Student: The target is a HIRAN domain-containing protein from Microbacteriaceae, possibly just one domain of it: MTTWLTEEFIAGVQHEPLAVTFGEHDLILRRSDARRNGTPGYGAELEVVEGDVVLGYITPYSEHEHGAVRADQFTVALPVLHRTLDGALGEIL

The starting binder is an antibody Fv: VH: EVQLVQSGGGLVKPGGSLRLSCAASGITVSDYNMSWVRQAPGKGLEWVSVIGNNGQTRYADSVKGRFTISRDNSKNTLYLQMNSLRAEDTAVYYCARTGFDDDGYGYFDYWGQGTLVTVSS VL: DIQMTQSPSSLSASVGDRVTITCRASQSIGDDLNWYQQKPGKAPKLLIYAADTLQSGVPSRFSGSGSETEFTLTISSLHPDDFATYYCQQLDLAPPYTFGQGTKVEIK

Folding the sequences together gives this model.
Amino acid sequence: MTTWLTEEFIAGVQHEPLAVTFGEHDLILRRSDARRNGTPGYGAELEVVEGDVVLGYITPYSEHEHGAVRADQFTVALPVLHRTLDGALGEIL
Amino acid sequence: EVQLVQSGGGLVKPGGSLRLSCAASGITVSDYNMSWVRQAPGKGLEWVSVIGNNGQTRYADSVKGRFTISRDNSKNTLYLQMNSLRAEDTAVYYCARTGFDDDGYGYFDYWGQGTLVTVSS
Amino acid sequence: DIQMTQSPSSLSASVGDRVTITCRASQSIGDDLNWYQQKPGKAPKLLIYAADTLQSGVPSRFSGSGSETEFTLTISSLHPDDFATYYCQQLDLAPPYTFGQGTKVEIK
């Protein structure tokens, strides 16, 4: 089943974290406050977490496209745009 | 010492095309996000486009589908290909580096000298 | 898109005056706010980034303050070299990176 990255989906996960299995990974998607630390360029909407480790971020762009970026590239890279959750998770992992 | 040297401007008729160049020295263009910013005569600054260090590109709505940002890493040069030009595209165009400090704050710290593009019948 | 509104659009001042320029964002941008100075026929010059951090080589009479939606550039004692147009710019969220409309500081 395709999970589309819409503003409604993002808002839902910001309200209540989402557990996702992706390949061999058990992930949590939840609200990120990276933007609130004043990090320039690419404020986050969600973080993608495995255990206690943030692997990457979902970032704003438009109603139907959201950025995905690995945590170690967040401050310097333009996030890659994706329309689906699986596309975004594939970018991060 | 960082320098961004621009070329490629001029007079062009509506519907025409033009390619702007921004040759860098003192930095490697592919290591940074690089932007084009324009300023219509007597008006303020308007961001146009950015190319990221990872090759991703973004465009202002006013130029999407008509303008293409690119770079040639072997020439250390940033480009803006402008197609389907309109009178409202008349402006001085600047290239600029998006720099970062150690905490990841971004800004435009180095600018080219500007290149005038005039779109007129 | 985040709208950046500067105030005033222009002002007249004398050498030695204290000058204050404000910038308002249409939504919170934290402290990801830059200030630029531009003189006629020249490229903009970065003065302040991260709302209050002075760029290397910029005189200490320039200072920035504010956070979230309201920001201020202050010139404590105006010098002849400071007559220029000043722009704020947000770079907090993904593009577009929006500028204020500018504030022209003119000699009285």
């Amino acid at each position: 089943m395709t999970t589309w990255l819409t503003e409604e989906f993002i808002a839902g996960v910001q309200h209540e974290p989402l557990a996702v299995t992706f390949g061999e990974h058990d992930l949590i998607l939840r609200r990120s406050d990276a933007r609130r630390n004043g990090t320039p360029g690419y404020g986050a909407e969600l973080e993608v977490v495995e255990g206690d480790v943030v692997l990457g971020y979902i970032t704003p762009y438009s109603e139907h496209e959201h950025g995905a970026v690995r945590a170690d590239q967040f401050t310097v890279a333009l996030p890659v745009l994706h329309r689906t959750l699986d596309g975004a998770l594939g970018e991060i992992l | 010492e960082v320098q961004l040297v621009q070329s490629g401007g001029g007079l062009v008729k509506p519907g025409g095309s033009l390619r702007l160049s921004c040759a860098a020295s003192g930095i490697t263009v592919s290591d940074y996000n690089m932007s084009w910013v324009r300023q219509a005569p007597g008006k303020g600054l308007e961001w146009v486009s950015v190319i990221g260090n990872n090759g991703q590109t973004r465009y202002a709505d006013s130029v999407k589908g008509r303008f293409t940002i690119s770079r040639d890493n072997s020439k250390n040069t940033l480009y803006l290909q402008m197609n389907s030009l309109r009178a409202e595209d008349t402006a001085v165009y600047y290239c600029a580096r998006t720099g970062f400090d150690d905490d990841g704050y971004g800004y435009f710290d180095y600018w080219g000298q500007g290149t005038l593009v005039t779109v007129s019948s | 898109d985040i709208q950046m509104t500067q105030s005033p659009s222009s002002l007249s001042a004398s050498v030695g005056d204290r000058v204050t320029i404000t910038c308002r964002a249409s939504q919170s941008i934290g402290d990801d706010l830059n200030w630029y100075q531009q003189k006629p026929g020249k490229a903009p010059k970065l003065l302040i980034y991260a709302a209050d951090t002075l760029q290397s080589g910029v005189p200490s009479r320039f200072s920035g303050s504010g956070s979230e939606t309201e920001f201020t550039l202050t010139i404590s004692s105006l010098h002849p070299d400071d007559f220029a147009t000043y722009y704020c710019q947000q770079l907090d969220l993904a593009p577009p990176y929006t500028f204020g409309q500018g504030t022209k500081v003119e000699i009285k």

Where do they meet?

Tutor: The site covers loop residues R36, N37, T39, P40, Y42, Y61 and F74 to P79, plus V80 and L81 in a strand. Target residues have no prefix, while H: and L: mark the antibody's heavy and light chains, each numbered sequentially. All structures and binding effects here are predictions from modelled interfaces, not measurements.

At the start, H:N33 and H:N54 hydrogen-bond to the backbone of V76 and L78, respectively. H:R58 bonds to the backbone of P79 and lies against Y61 and L81. H:V50, H:Q56 and L:P95 gather around L78, and H:F100 rests on V76.

Student: What happens with H:V50P + L:D32E?

Tutor: H:V50 sits against L78, and L:D32 only grazes T39. The mutant is predicted to bind worse, so we keep the starting design. No reliable pose emerges to show new contacts. Proline lacks a backbone NH and may distort the strand leading into CDR-H2, but the longer acid could also contribute.

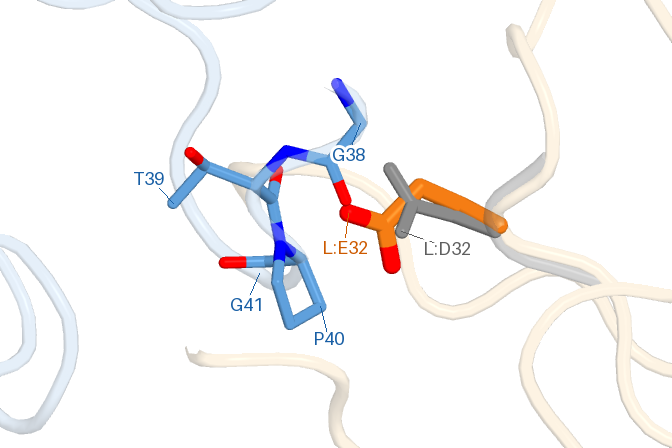
L:D32E is overlaid on the earlier pose near T39 and P40, with the old side chain gray, the new one orange and target residues blue. Only one of the repeated predictions is pictured each time, with dashes for its possible hydrogen bonds; the text goes by what most predictions agree on, which may be fewer bonds.

Student: What about L:A94E?

Tutor: This CDR-L3 alanine makes only glancing contact with Y42. With glutamate, the design is predicted to bind far better, and it becomes the current lead. L:E94 lies against Y61, and L:D92 settles against Y42, although H:F100 loses V76. The longer side chain probably helps by reaching an aromatic surface that alanine cannot.

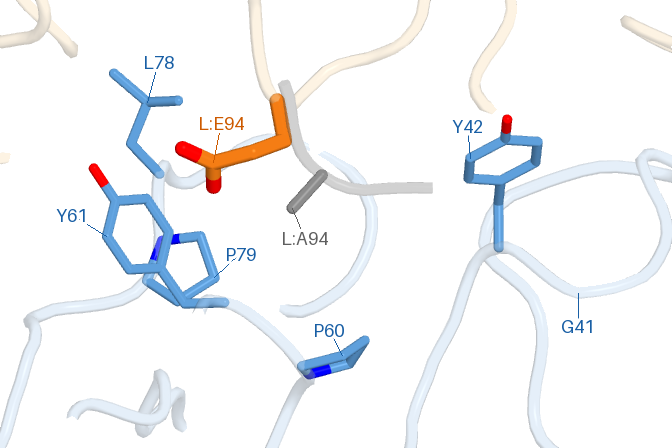
L:A94E is shown with Y42, Y61, L78 and P79.

Student: How does H:Q56R + H:Y105M fare?

Tutor: H:Q56 in CDR-H2 covers L78 and V80, and H:Y105 in CDR-H3 leans on N37. This pair is predicted to bind far worse and is dropped. The model cannot place it confidently. A bulky cation may fit poorly by those hydrophobic residues, or methionine may be a poor substitute for a flat ring; the pair cannot tell us which.

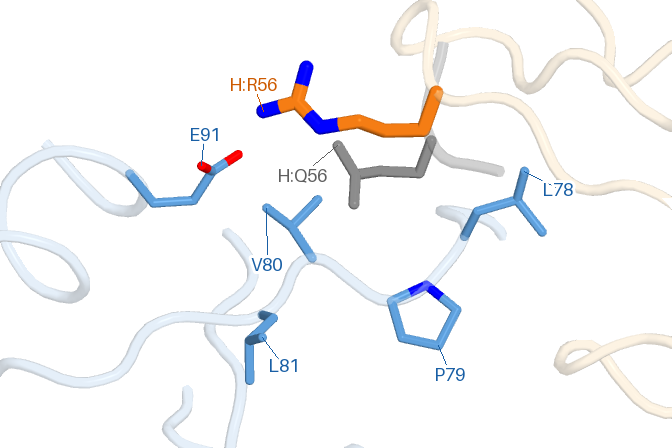
H:Q56R is shown near L78, P79, V80 and L81.

Student: And H:Y105A + L:D32K?

Tutor: Both positions face the same loop in the current lead: H:Y105 touches N37, while L:D32 hydrogen-bonds to N37 and T39. The mutant is predicted to bind worse, and neither edit stays. Alanine makes no lasting contact, and lysine merely rests on T39. Also gone are the H:N33 bond to V76, the H:V50 contact with L78 and a salt bridge between L:D92 and R36. Loosening the hold on N37 from both chains may shift the whole interface.

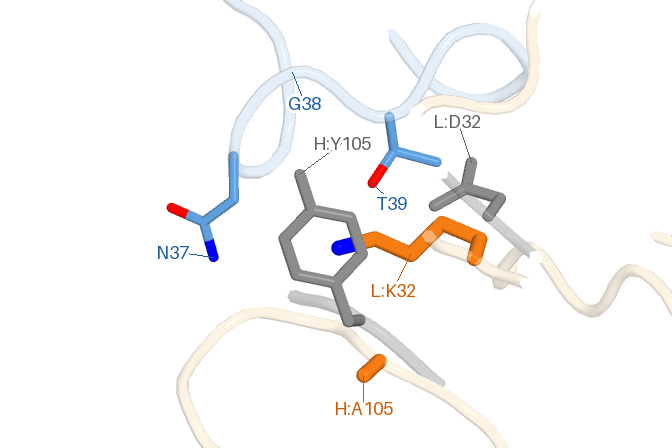
L:D32K + H:Y105A is shown beside N37, G38 and T39.

Student: What does L:D32N + L:L91I do?

Tutor: L:D32 has those bonds to N37 and T39, whereas L:L91 has no consistent contact with the target. Together the edits are predicted to bind better, so both enter the current lead. Yet L:N32 only brushes N37 and T39 in this model, and L:I91 stays off the target. The contacts do not explain the gain, and neither edit can claim it alone.

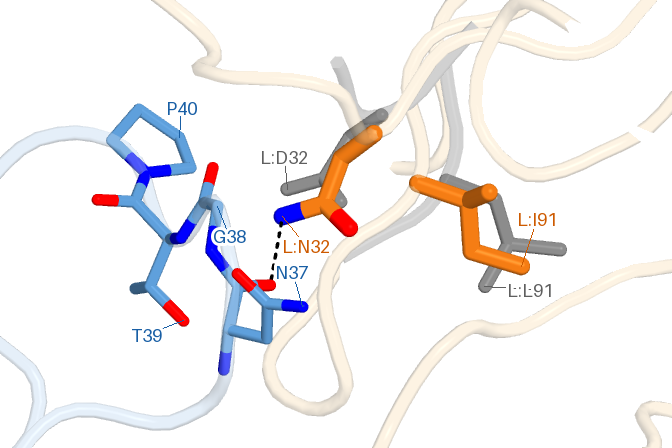
L:D32N + L:L91I is shown with the loop from N37 to P40.

Student: What comes of L:G30Y + L:L93T?

Tutor: L:G30 in CDR-L1 has no steady partner, but L:L93 nestles among R36, V76, A77 and L78. The result is predicted to bind worse, leaving the current lead in place. The tyrosine spreads across T39 to Y42 and bonds to the backbone of P40. The threonine bonds to R36 and keeps L78, but gives up V76 and A77. Perhaps that lost hydrophobic packing outweighs the additions, though replacing a flexible glycine could also carry a cost.

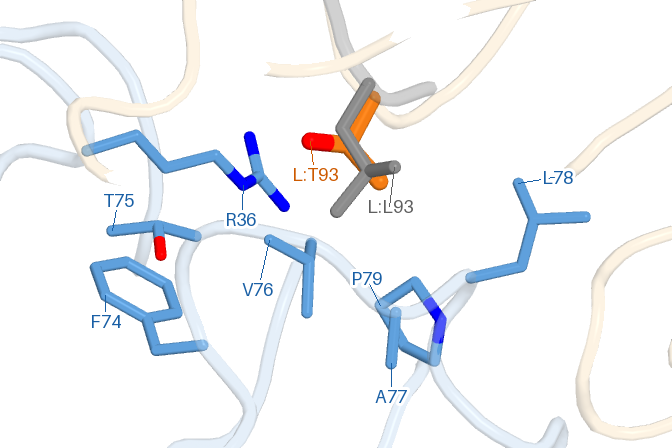
L:L93T is shown with R36, V76, A77 and L78.

Student: And L:D31T by itself?

Tutor: L:D31 makes no regular contact with the target. The mutant is predicted to bind about as well as the current lead, which keeps its aspartate. Threonine finds no partner either, so the position probably matters little in this pose.

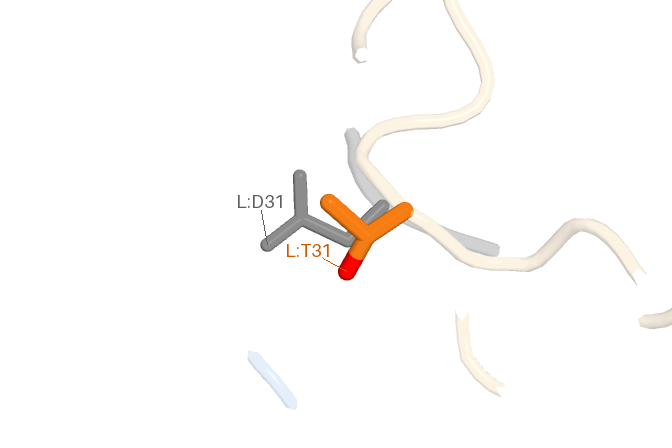
L:D31T is shown with no target residue close enough to draw.

Student: How about H:Q56E + L:D92L?

Tutor: H:Q56 lies over L78 and V80, and L:D92 forms the salt bridge with R36. This mutant is predicted to bind better and takes over as the current lead. Glutamate, nearly the same shape as glutamine, keeps the same contacts, while leucine trades the salt bridge for packing against Y42. New hydrogen bonds run from the backbone of H:D103 to N37, and from the backbones of H:G104 and L:L93 to Y42. An exposed salt bridge is often worth little, and covering the tyrosine may seat both CDR3 loops more closely. Still, the two edits share the credit.

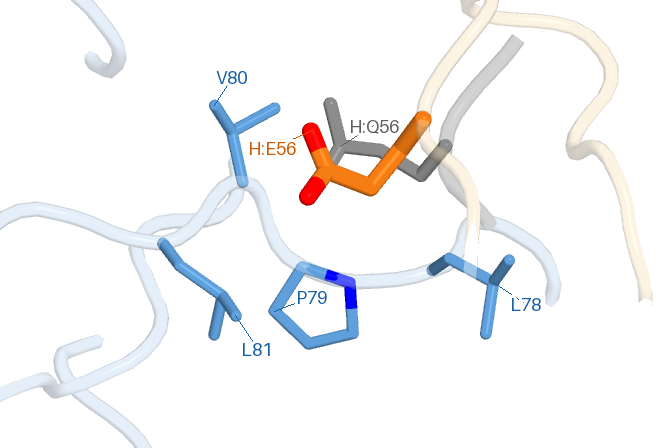
H:Q56E is shown against L78, P79, V80 and L81.

Student: What about H:G52Y + H:R58M + H:D103H + H:G104K?

Tutor: H:G52 just reaches L78, and H:R58 bonds to the backbone of P79 while touching L81. H:D103 and H:G104 use their backbones to bond to N37 and Y42, respectively. The combination is predicted to bind far worse and is set aside. It yields no trustworthy pose. Large side chains at two glycine positions could crowd the interface, and methionine cannot make arginine's hydrogen bond, but no single cause can be picked out.

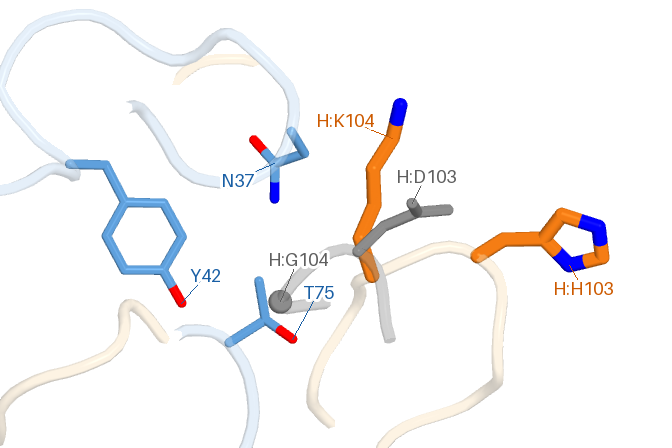
H:D103H + H:G104K is overlaid on the earlier pose near N37, Y42 and T75.

Student: And H:N33H + H:N53D + H:D102R + L:S28N?

Tutor: H:N33 bonds to the backbone of V76, and H:N53 skims Q73 and A77. The backbone of H:D102 bonds to T75, while L:S28 has no stable contact. This set is predicted to bind better, and all four edits are carried forward.

Histidine preserves the V76 bond and adds packing on A77, and L:N28 reaches P40. H:R102 keeps the backbone bond to T75, while H:D53 sits clear of the target. Elsewhere, H:R58 gains L78 as H:V50 loses it, and L:L93 gains P79. Extra packing with the hydrogen bonds intact is a plausible reason, though no edit is isolated.

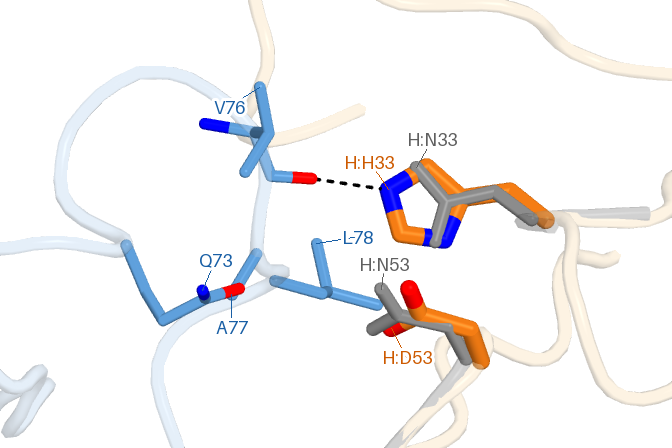
H:N33H + H:N53D is shown with Q73, V76, A77 and L78.

Student: What happens with H:E56N + H:G104D?

Tutor: H:E56 rests on L78 and V80, and H:G104 supplies a backbone bond to Y42. The pair is predicted to bind far worse, so the current lead stands. Asparagine bonds to the backbone of L78 and P79 and still touches V80. H:D104 contacts R36 and T75, and its backbone bonds to N37 instead of Y42. Although L:L93 picks up L78, H:R102 loses its T75 bond, H:D103 loses its backbone-to-backbone bond with N37, and L:N32 loses a contact with Y42. This suggests that a side chain at H:104 rearranges CDR-H3.

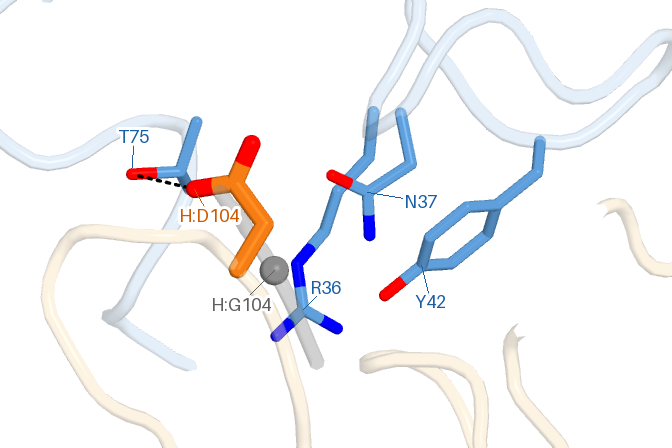
H:G104D is shown among R36, N37, Y42 and T75.

Student: What does H:E56N do alone?

Tutor: Again the glutamate starts out against L78 and V80. The single mutant is predicted to bind worse and is not kept. Asparagine touches both residues and even adds a bond to the backbone of L78, so the contacts offer no clear explanation. Its shorter reach or missing charge may matter. The drop is smaller than for the pair, which suggests that H:G104D adds harm of its own.

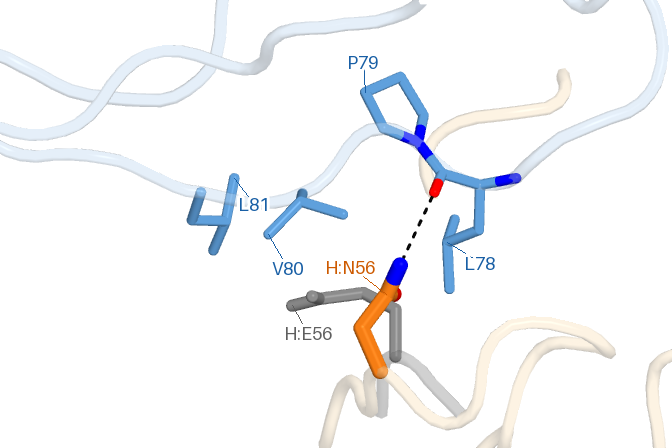
H:E56N is shown beside L78, P79, V80 and L81.

Student: How does H:Y105K + L:D31S turn out?

Tutor: H:Y105 lies against N37, and L:D31 now lightly touches T39. This mutant is predicted to bind far worse and is discarded, with no dependable pose to inspect. Since threonine at L:31 makes little difference earlier, losing the tyrosine is the likelier cause. Methionine, alanine and lysine at H:105 all accompany predicted losses, though always alongside another edit.

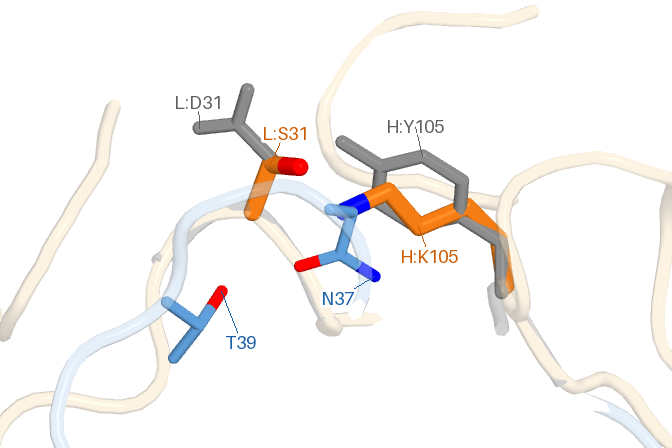
H:Y105K + L:D31S is overlaid on the earlier pose near N37 and T39.

Student: What about H:R58M + L:L93F?

Tutor: H:R58 lies along L78 and L81 and bonds to the backbone of P79. L:L93 is surrounded by R36, Y42, V76, A77 and P79, with its backbone bonded to Y42. The mutant is predicted to bind far worse, and the current lead is unchanged. Its placement is too uncertain to give contacts. Methionine has no side-chain hydrogen-bond donor, and a rigid phenyl ring may overfill the space that leucine occupies.

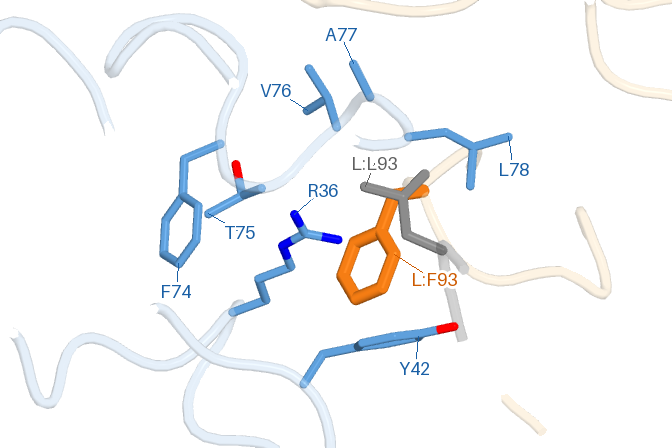
L:L93F is shown with R36, Y42, V76, A77 and L78.

Student: And H:R58H + L:L92Q?

Tutor: H:R58 has the same hold on L78, P79 and L81, and L:L92 covers Y42. These edits are predicted to bind far worse and are left out. Again there is no convincing pose. Histidine may be too short to replace arginine, and glutamine puts a polar group back against Y42. Either could be responsible.

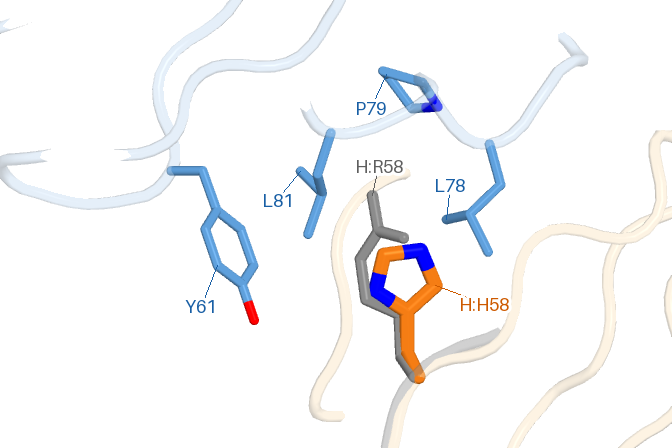
H:R58H is overlaid on the earlier pose near Y61, L78, P79 and L81.

Student: Which design is best overall?

Tutor: It carries H:N33H + H:N53D + H:Q56E + H:D102R + L:S28N + L:D32N + L:L91I + L:D92L + L:A94E. It is predicted to bind far better than the start, and its interface is modelled with confidence.

Its sequence is: VH: EVQLVQSGGGLVKPGGSLRLSCAASGITVSDYHMSWVRQAPGKGLEWVSVIGDNGETRYADSVKGRFTISRDNSKNTLYLQMNSLRAEDTAVYYCARTGFDRDGYGYFDYWGQGTLVTVSS VL: DIQMTQSPSSLSASVGDRVTITCRASQNIGDNLNWYQQKPGKAPKLLIYAADTLQSGVPSRFSGSGSETEFTLTISSLHPDDFATYYCQQILLEPPYTFGQGTKVEIK

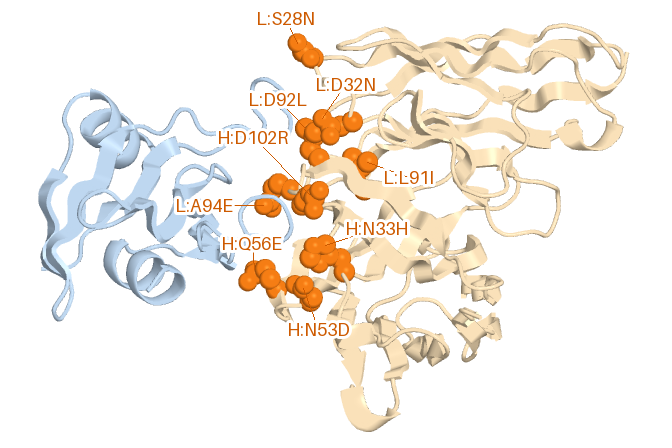
The whole final complex shows the target in pale blue, the binder in pale orange and the side chains that differ from the start as orange spheres.

Student: So what does this target want from a binder?

Tutor: Along V76 to L81, the predictions favor side chains that bond to the target's backbone, namely H:H33, H:N54 and H:R58, with glutamate rather than asparagine at H:56 over L78 and V80. In CDR-L3, they favor leucine at L:92 against Y42, leucine at L:93 between the target's loops, and glutamate at L:94 reaching Y61, the clearest gain from a single edit.

Around N37, they favor tyrosine at H:105 and a small, neutral amide at L:32, which in the final model bonds to N37 and T39. Glycine at H:104 appears to let the CDR-H3 backbone bond to T75, N37 and Y42.

They argue against replacing H:R58 or H:Y105, adding a side chain at H:104, or resizing L:L93, although that evidence comes from combined edits. They also warn against judging an edit by its new hydrogen bonds, since several mutants gain one and are still predicted to bind worse.